A tryptophan, the only one in the chain, lay near the end of a helix in the target, a mitochondrial import inner membrane translocase subunit from Lolium. That helix, a second one and the loop between them formed the site for a 92-residue minibinder. All complexes described here were modelled, and all binding outcomes were predicted from them rather than measured.

Target: MDASGVNPRLLALIEEEKRKVIANEIIAKLTDTCWDKCITGSIGSSFSNSEVACLSNCAARFAELKMHIMQQFQKR

Starting binder: SEEERARRGKRLFHLIAQRRFEMADIVSEELAEAESDEEREAIYRVFERGQEELAAILAAYGPGGGDPELERRVEEVFRAFVEAMEALERSQ

The predicted pose of the binder on its target:
Amino acid sequence: MDASGVNPRLLALIEEEKRKVIANEIIAKLTDTCWDKCITGSIGSSFSNSEVACLSNCAARFAELKMHIMQQFQKR
Amino acid sequence: SEEERARRGKRLFHLIAQRRFEMADIVSEELAEAESDEEREAIYRVFERGQEELAAILAAYGPGGGDPELERRVEEVFRAFVEAMEALERSQ
């Protein structure tokens, strides 16, 4: 019992830390997806106007999608 | 080098993306508590302003731009967003 028991508060802390790690991985994957979509050649000394617009729109759409999905769950 | 500059640009974009997601989380919570279309429109307007400001920071990256300065500006935009959302909450 003592050697195998896990404190409920400790479990909650572990789950919160797992949630943070998963969120960071999702952001990294979405960032890579936007990068691959928008950066199709070598980067010069700076981003072109079209590259900036593409990257910004791609990232903004993911953030808006997440917000929309969360609103759907909250209405339940 | 071009490789180092590309790596720094991607890092800045990642930080901006992280803050976009955090702003979306905050907006989702505020929208769940909003009771009128007027409140929802105000929340969206603050959100869109923050998104536009973050896009402007990414556009500023280049030979003359320093990574620490731009990253500091990202944090300033996020802080201003949080303050604006708190102000809306107080005004109801």

Each candidate was made from, and compared with, the best design so far, called the baseline.

Predicted affinity was essentially unchanged after Phe47Tyr and Leu58Met, both in the binder's second helix. Tyr47 kept the packing on target Met67 but lost Glu64, while Met58 kept target Phe47 but lost Leu55. Binder Tyr44 also left Met67. Both swaps preserved the general character of the side chain, which may explain the tolerance, but neither was retained.

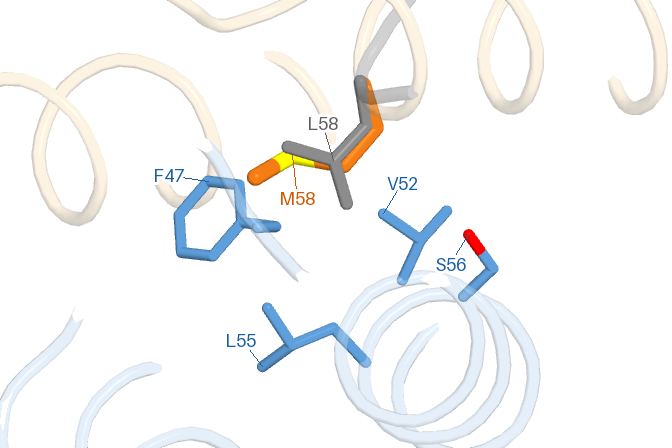
Leu58Met beside target Phe47, Val52, Leu55 and Ser56, with the old side chain gray, the new one orange and target residues blue. Each close-up shows one of several predicted models, with close polar atoms joined by dashes; the text goes by what most predictions agree on, which may be fewer bonds.

Phe13Trp, in the first helix, with Leu58Phe gave what was predicted to be a far worse binder. Phe13 had rested on target Thr31, Cys34, Leu55 and Ala59, and Leu58 on target Phe47 and Leu55. No reliable complex emerged. Either larger side chain might have overfilled its largely nonpolar site.

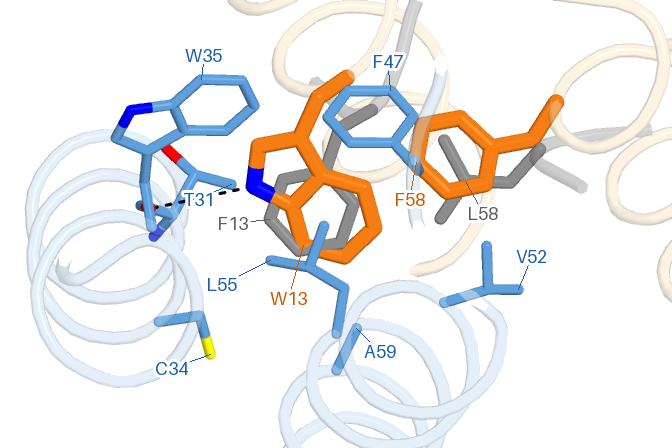
Phe13Trp and Leu58Phe with target Thr31, Cys34, Trp35, Phe47, Leu55 and Ala59.

Against the baseline, Leu58Val with Ala59Ser was computed to be much weaker, and its placement was uncertain. Valine shortened the side chain that had reached target Phe47 and Leu55, while serine added a hydroxyl where alanine had met target Val52. Either change could have spoiled the hydrophobic packing.

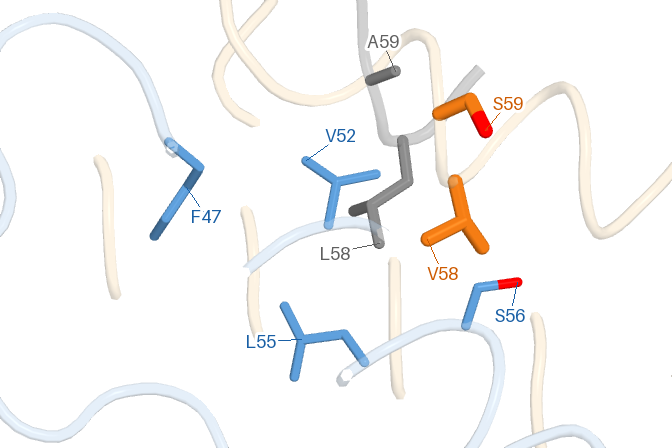
Leu58Val and Ala59Ser near target Phe47, Val52, Leu55 and Ser56.

In the presence of Phe13Tyr and Pro63Phe, modelled binding appeared diminished. The first swap added a hydroxyl to the ring lying between the target's helices, and the second removed a rigid loop proline that had rested on target Ser45. Without a dependable pose, neither could be singled out.

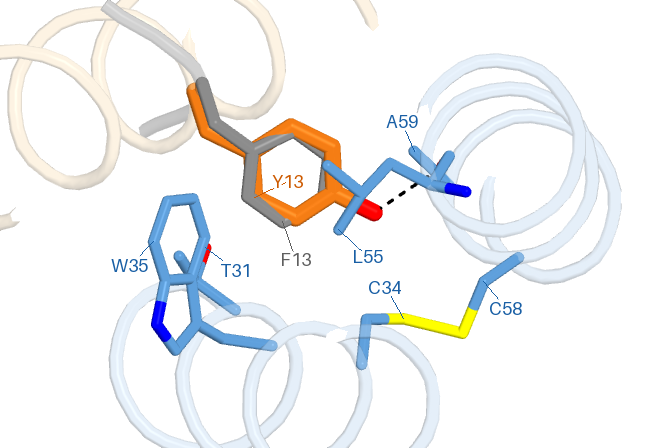
Phe13Tyr among target Thr31, Cys34, Trp35, Leu55, Cys58 and Ala59.

Expected affinity fell after Glu2Tyr and Leu31Tyr, at opposite ends of the first helix. Glu2 had only grazed target Ile43, whereas Leu31 had packed against target Gln71. The model could not place this candidate with confidence, so the contacts offered no explanation.

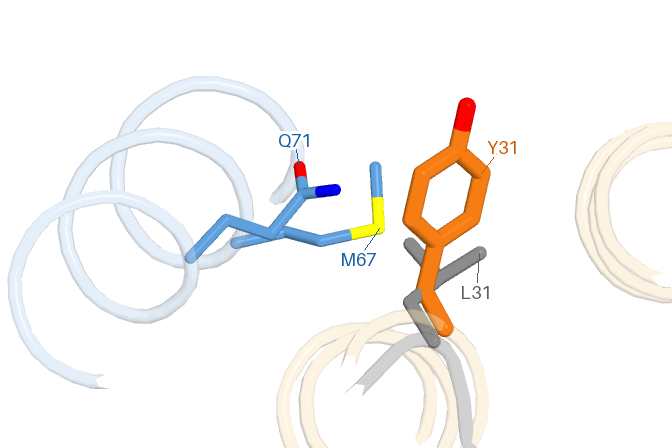
Leu31Tyr near target Met67 and Gln71, with the variant laid onto the earlier design's pose.

Ala17Trp with Ser28Tyr, also in the first helix, probably made a worse binder, according to the prediction. Ala17 had lain just within reach of target Ile27 and Thr31, and Ser28 of Met67, Met70 and Gln74. No convincing pose was found, perhaps because these gaps were too shallow for large rings.

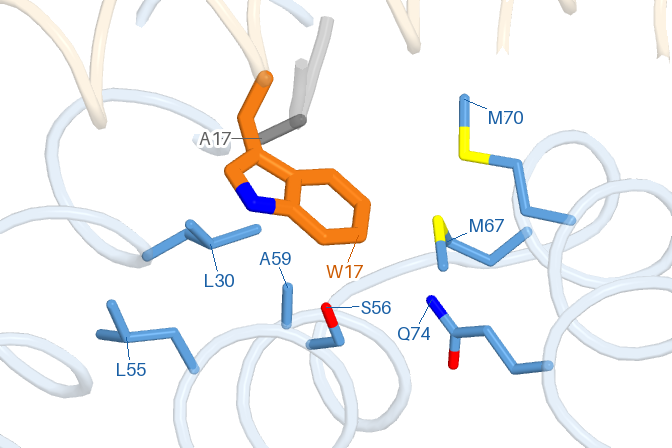
Ala17Trp, with target residues including Leu30, Leu55, Ser56 and Ala59.

Ala32Leu was predicted to be about equivalent to the baseline and was set aside. Near the end of the first helix, leucine packed on target Gln74 as alanine had, and binder His14 gained a hydrogen bond to target Thr31. The extra nonpolar surface apparently found little to bury against this polar neighbour.

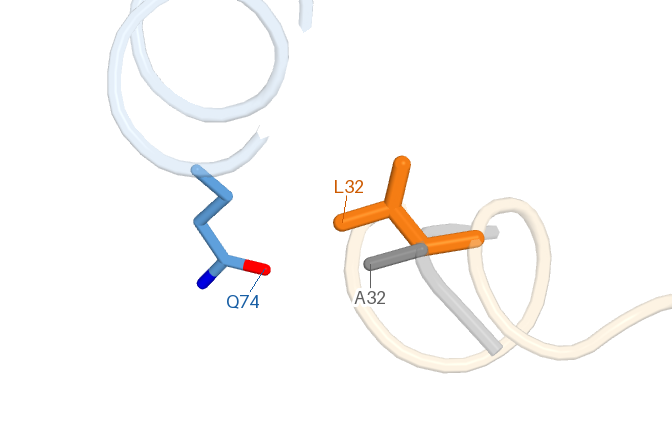
Ala32Leu beside target Gln74.

With His14Arg and Arg19Lys in the first helix, predicted binding was enhanced, and both entered the baseline. His14 had packed on target Ile27 and Ala28. Arg14 lay on Ala28 and Thr31 and formed a salt bridge with target Asp32, while binder Phe13 gained target Trp35. Position 19 had no lasting contact in either form. A long, positive side chain reaching an acidic one was the likelier cause, although the swaps were not tested separately.

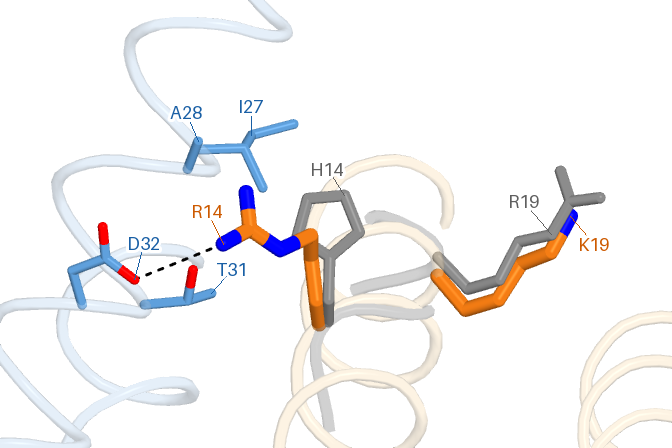
His14Arg and Arg19Lys, with target Ile27, Ala28, Thr31 and Asp32.

Computed affinity dropped sharply after Phe13Leu alone. Leucine held on to target Thr31 and Leu55 but lost Cys34, Trp35 and Ala59, and binder Phe21 lost target Ala63. New contacts from binder Arg5 and Pro63 to the target's loop did not compensate. Hydrophobicity was apparently not enough, and the broad phenyl ring seemed necessary to span this pocket.

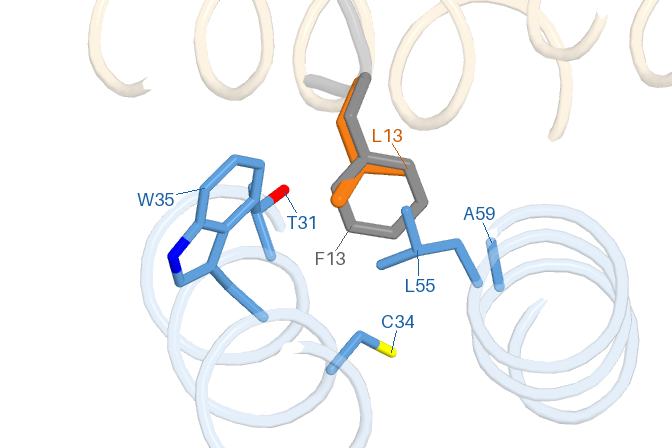
Phe13Leu among target Thr31, Cys34, Trp35, Leu55 and Ala59.

Leu58Ile was judged by the prediction to give a far worse binder. Leucine had fitted against target Phe47, Val52 and Leu55, but its isomer yielded no trustworthy complex. Shape therefore seemed to matter. Isoleucine, like the earlier valine, branches next to the backbone and suits helices less well, whereas the tolerated methionine is unbranched and flexible.

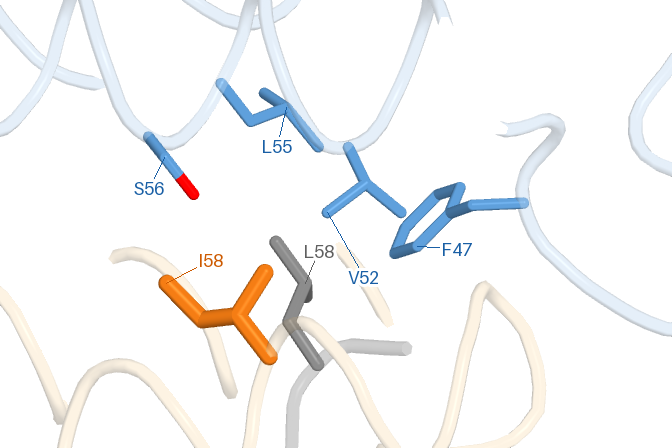
Leu58Ile near target Phe47, Val52, Leu55 and Ser56.

Relative to the baseline, Leu15Glu was modelled as stronger and was carried forward. Neither residue at this first-helix position touched the target steadily. Elsewhere, binder Glu2 and Arg5 gained hydrogen bonds to the backbone of target Ile43, and Arg5 also packed on it, while binder Tyr61 lost target Phe47. The effect was presumably indirect, and the contacts did not show how it arose.

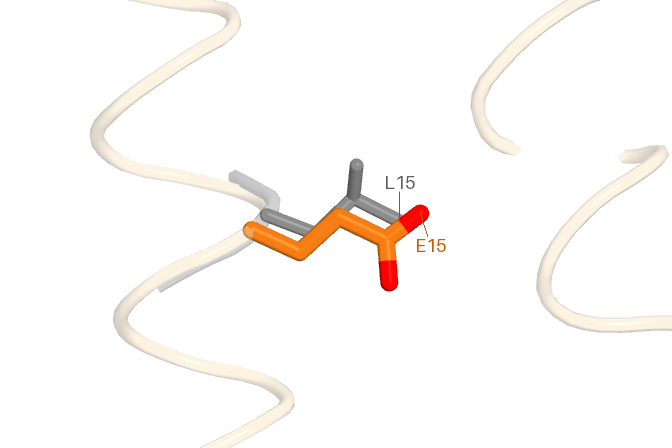
Leu15Glu, with no target residue close enough to be drawn.

In the presence of Ile16Leu and Ala17Val, binding appeared enhanced in the model, and the pair joined the baseline. Position 16 stayed clear of the target, but Val17 packed on target Ile27, which alanine had only brushed. Binder Gln51 and Leu58 gained target Ala60 and Val52, respectively, while binder Arg20 lost target Ser56 and binder Ala24 lost target Ala63. Valine plausibly filled a small hydrophobic gap, though Leu16 may have contributed.

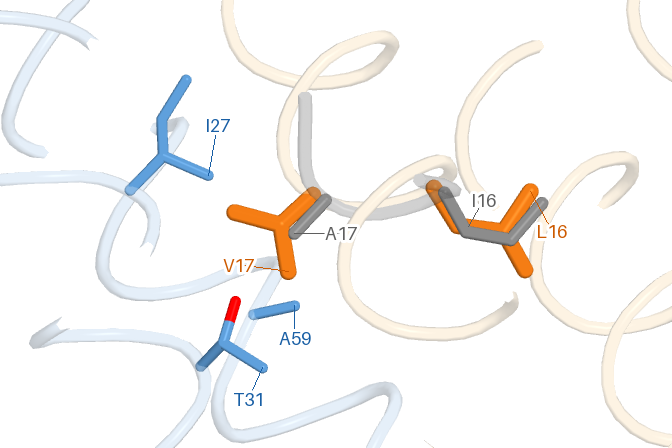
Ala17Val and Ile16Leu, with target Ile27, Thr31 and Ala59.

Predicted affinity was reduced after Ala24Trp in the first helix. Tryptophan packed on target Met67, as alanine had, but its neighbours shifted. Binder Asp25 lost its salt bridge to target Lys66, Phe21 lost target Phe62, and Arg20 moved from target Ala59 to Ala60. Although Val17 gained target Leu30, the bulky ring seemed to disturb a close fit.

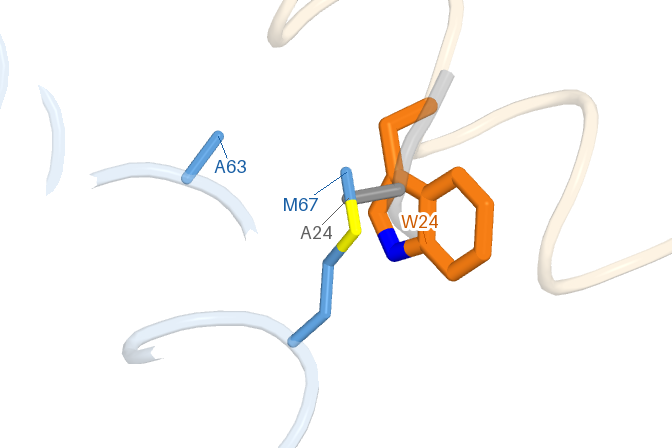
Ala24Trp beside target Ala63 and Met67.

Arg14Trp with Arg20Phe, both in the first helix, was expected to make a poorer binder. Trp14 kept target Ile27 and Thr31 but lost Ala28, while Phe20 added target Ala60 to Ala59. Binder Ala24 regained target Ala63, and Gln51 lost Ala60. These exchanges did not clearly explain the decline, though removing positive charge near target Asp32 may have mattered.

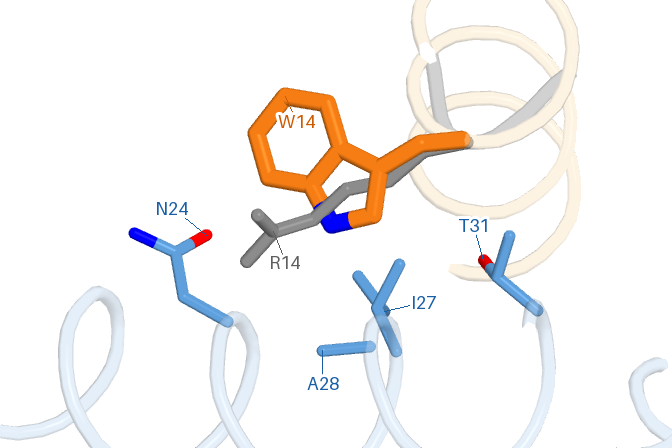
Arg14Trp near target Asn24, Ile27, Ala28 and Thr31.

Compared with the baseline, Asp25Val with Ala32Phe was predicted to be much weaker. Val25 gave up the salt bridge to target Lys66 and merely skimmed Met67, and Phe32 lost alanine's faint contact with Gln74. Binder Phe21 slid from target Leu30, Phe62 and Ala63 toward Ala23. The charge pair may have held this stretch of the first helix in place, but its loss was not tested alone.

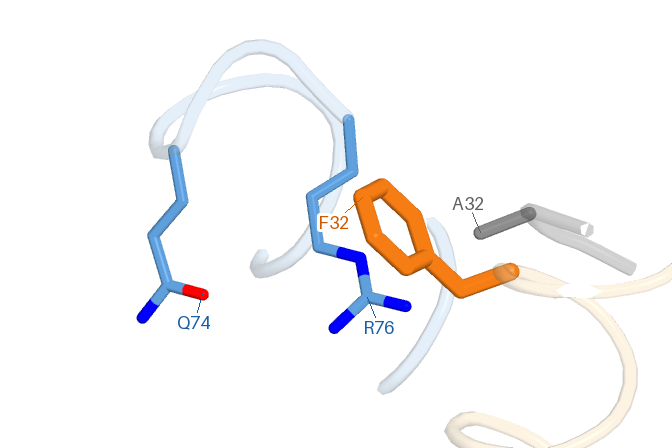
Ala32Phe near target Gln74 and Arg76.

With Glu29Asp, modelled binding appeared unaffected, and the baseline stood. The shorter acid, late in the first helix, formed a hydrogen bond to target Gln74, which glutamate had scarcely reached. At the edge of an interface, such a bond probably did little more than replace one to water.

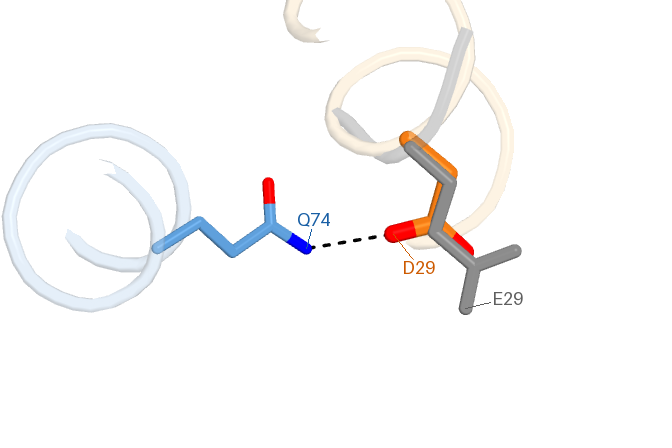
Glu29Asp beside target Gln74.

Computed affinity declined after Lys10Pro and Val17Phe in the first helix. Pro10 kept target Trp35 but lost lysine's packing on Thr31 and Asp32, along with its salt bridge to the latter. Phe17 traded target Ile27 for Leu30, Thr31, Cys34, Ala59 and Phe62. Proline's tendency to break helices and the lost charge could have outweighed this broader packing, or the ring itself may have been too large.

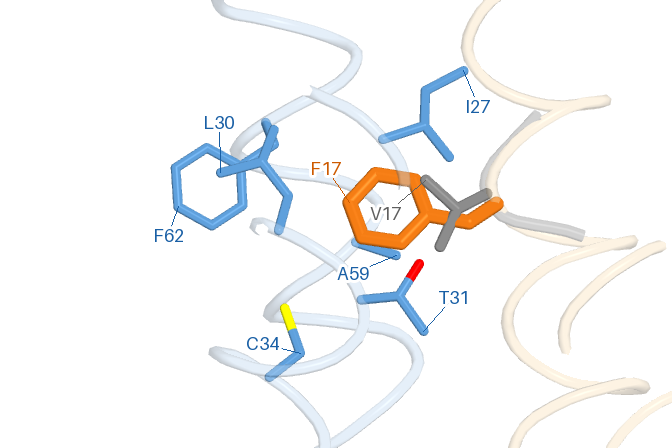
Val17Phe among target Ile27, Leu30, Thr31, Cys34, Ala59 and Phe62.

The best design thus carried His14Arg, Leu15Glu, Ile16Leu, Ala17Val and Arg19Lys. It was predicted to bind far better than the starting binder, with a confidently modelled interface.

Final binder: SEEERARRGKRLFRELVQKRFEMADIVSEELAEAESDEEREAIYRVFERGQEELAAILAAYGPGGGDPELERRVEEVFRAFVEAMEALERSQ

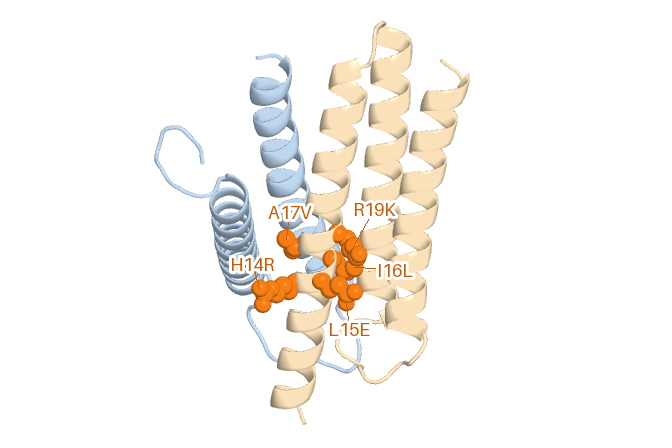
The final complex, with the target pale blue, the binder pale orange and side chains that differ from the start as orange spheres.

Overall, the predictions favored a closely fitted hydrophobic core. They preferred phenylalanine at binder position 13, against target Thr31, Cys34, Trp35, Leu55 and Ala59, and leucine at 58, against target Phe47, Val52 and Leu55. Binder Phe21, never varied, spanned both target helices, and Val27, Leu31, Tyr44 and Phe47 gathered around target Met67. Small side chains suited the positions in between, with valine at 17 by target Ile27 and alanine at 24 by Met67.

Around this core, the favored design paired binder Lys10 with target Asp32 and binder Asp25 with target Lys66. Arg14 packed on the target's first helix, though its salt bridge did not persist, while Arg5, Pro63 and Gly64 held the target's loop. Away from the interface, glutamate was preferred to leucine at 15. Extra contact with target Gln74 brought no predicted gain. The models argued most directly against leucine at 13, isoleucine at 58 and tryptophan at 24 and, from paired swaps only, against large rings at 17 or the loss of either salt bridge.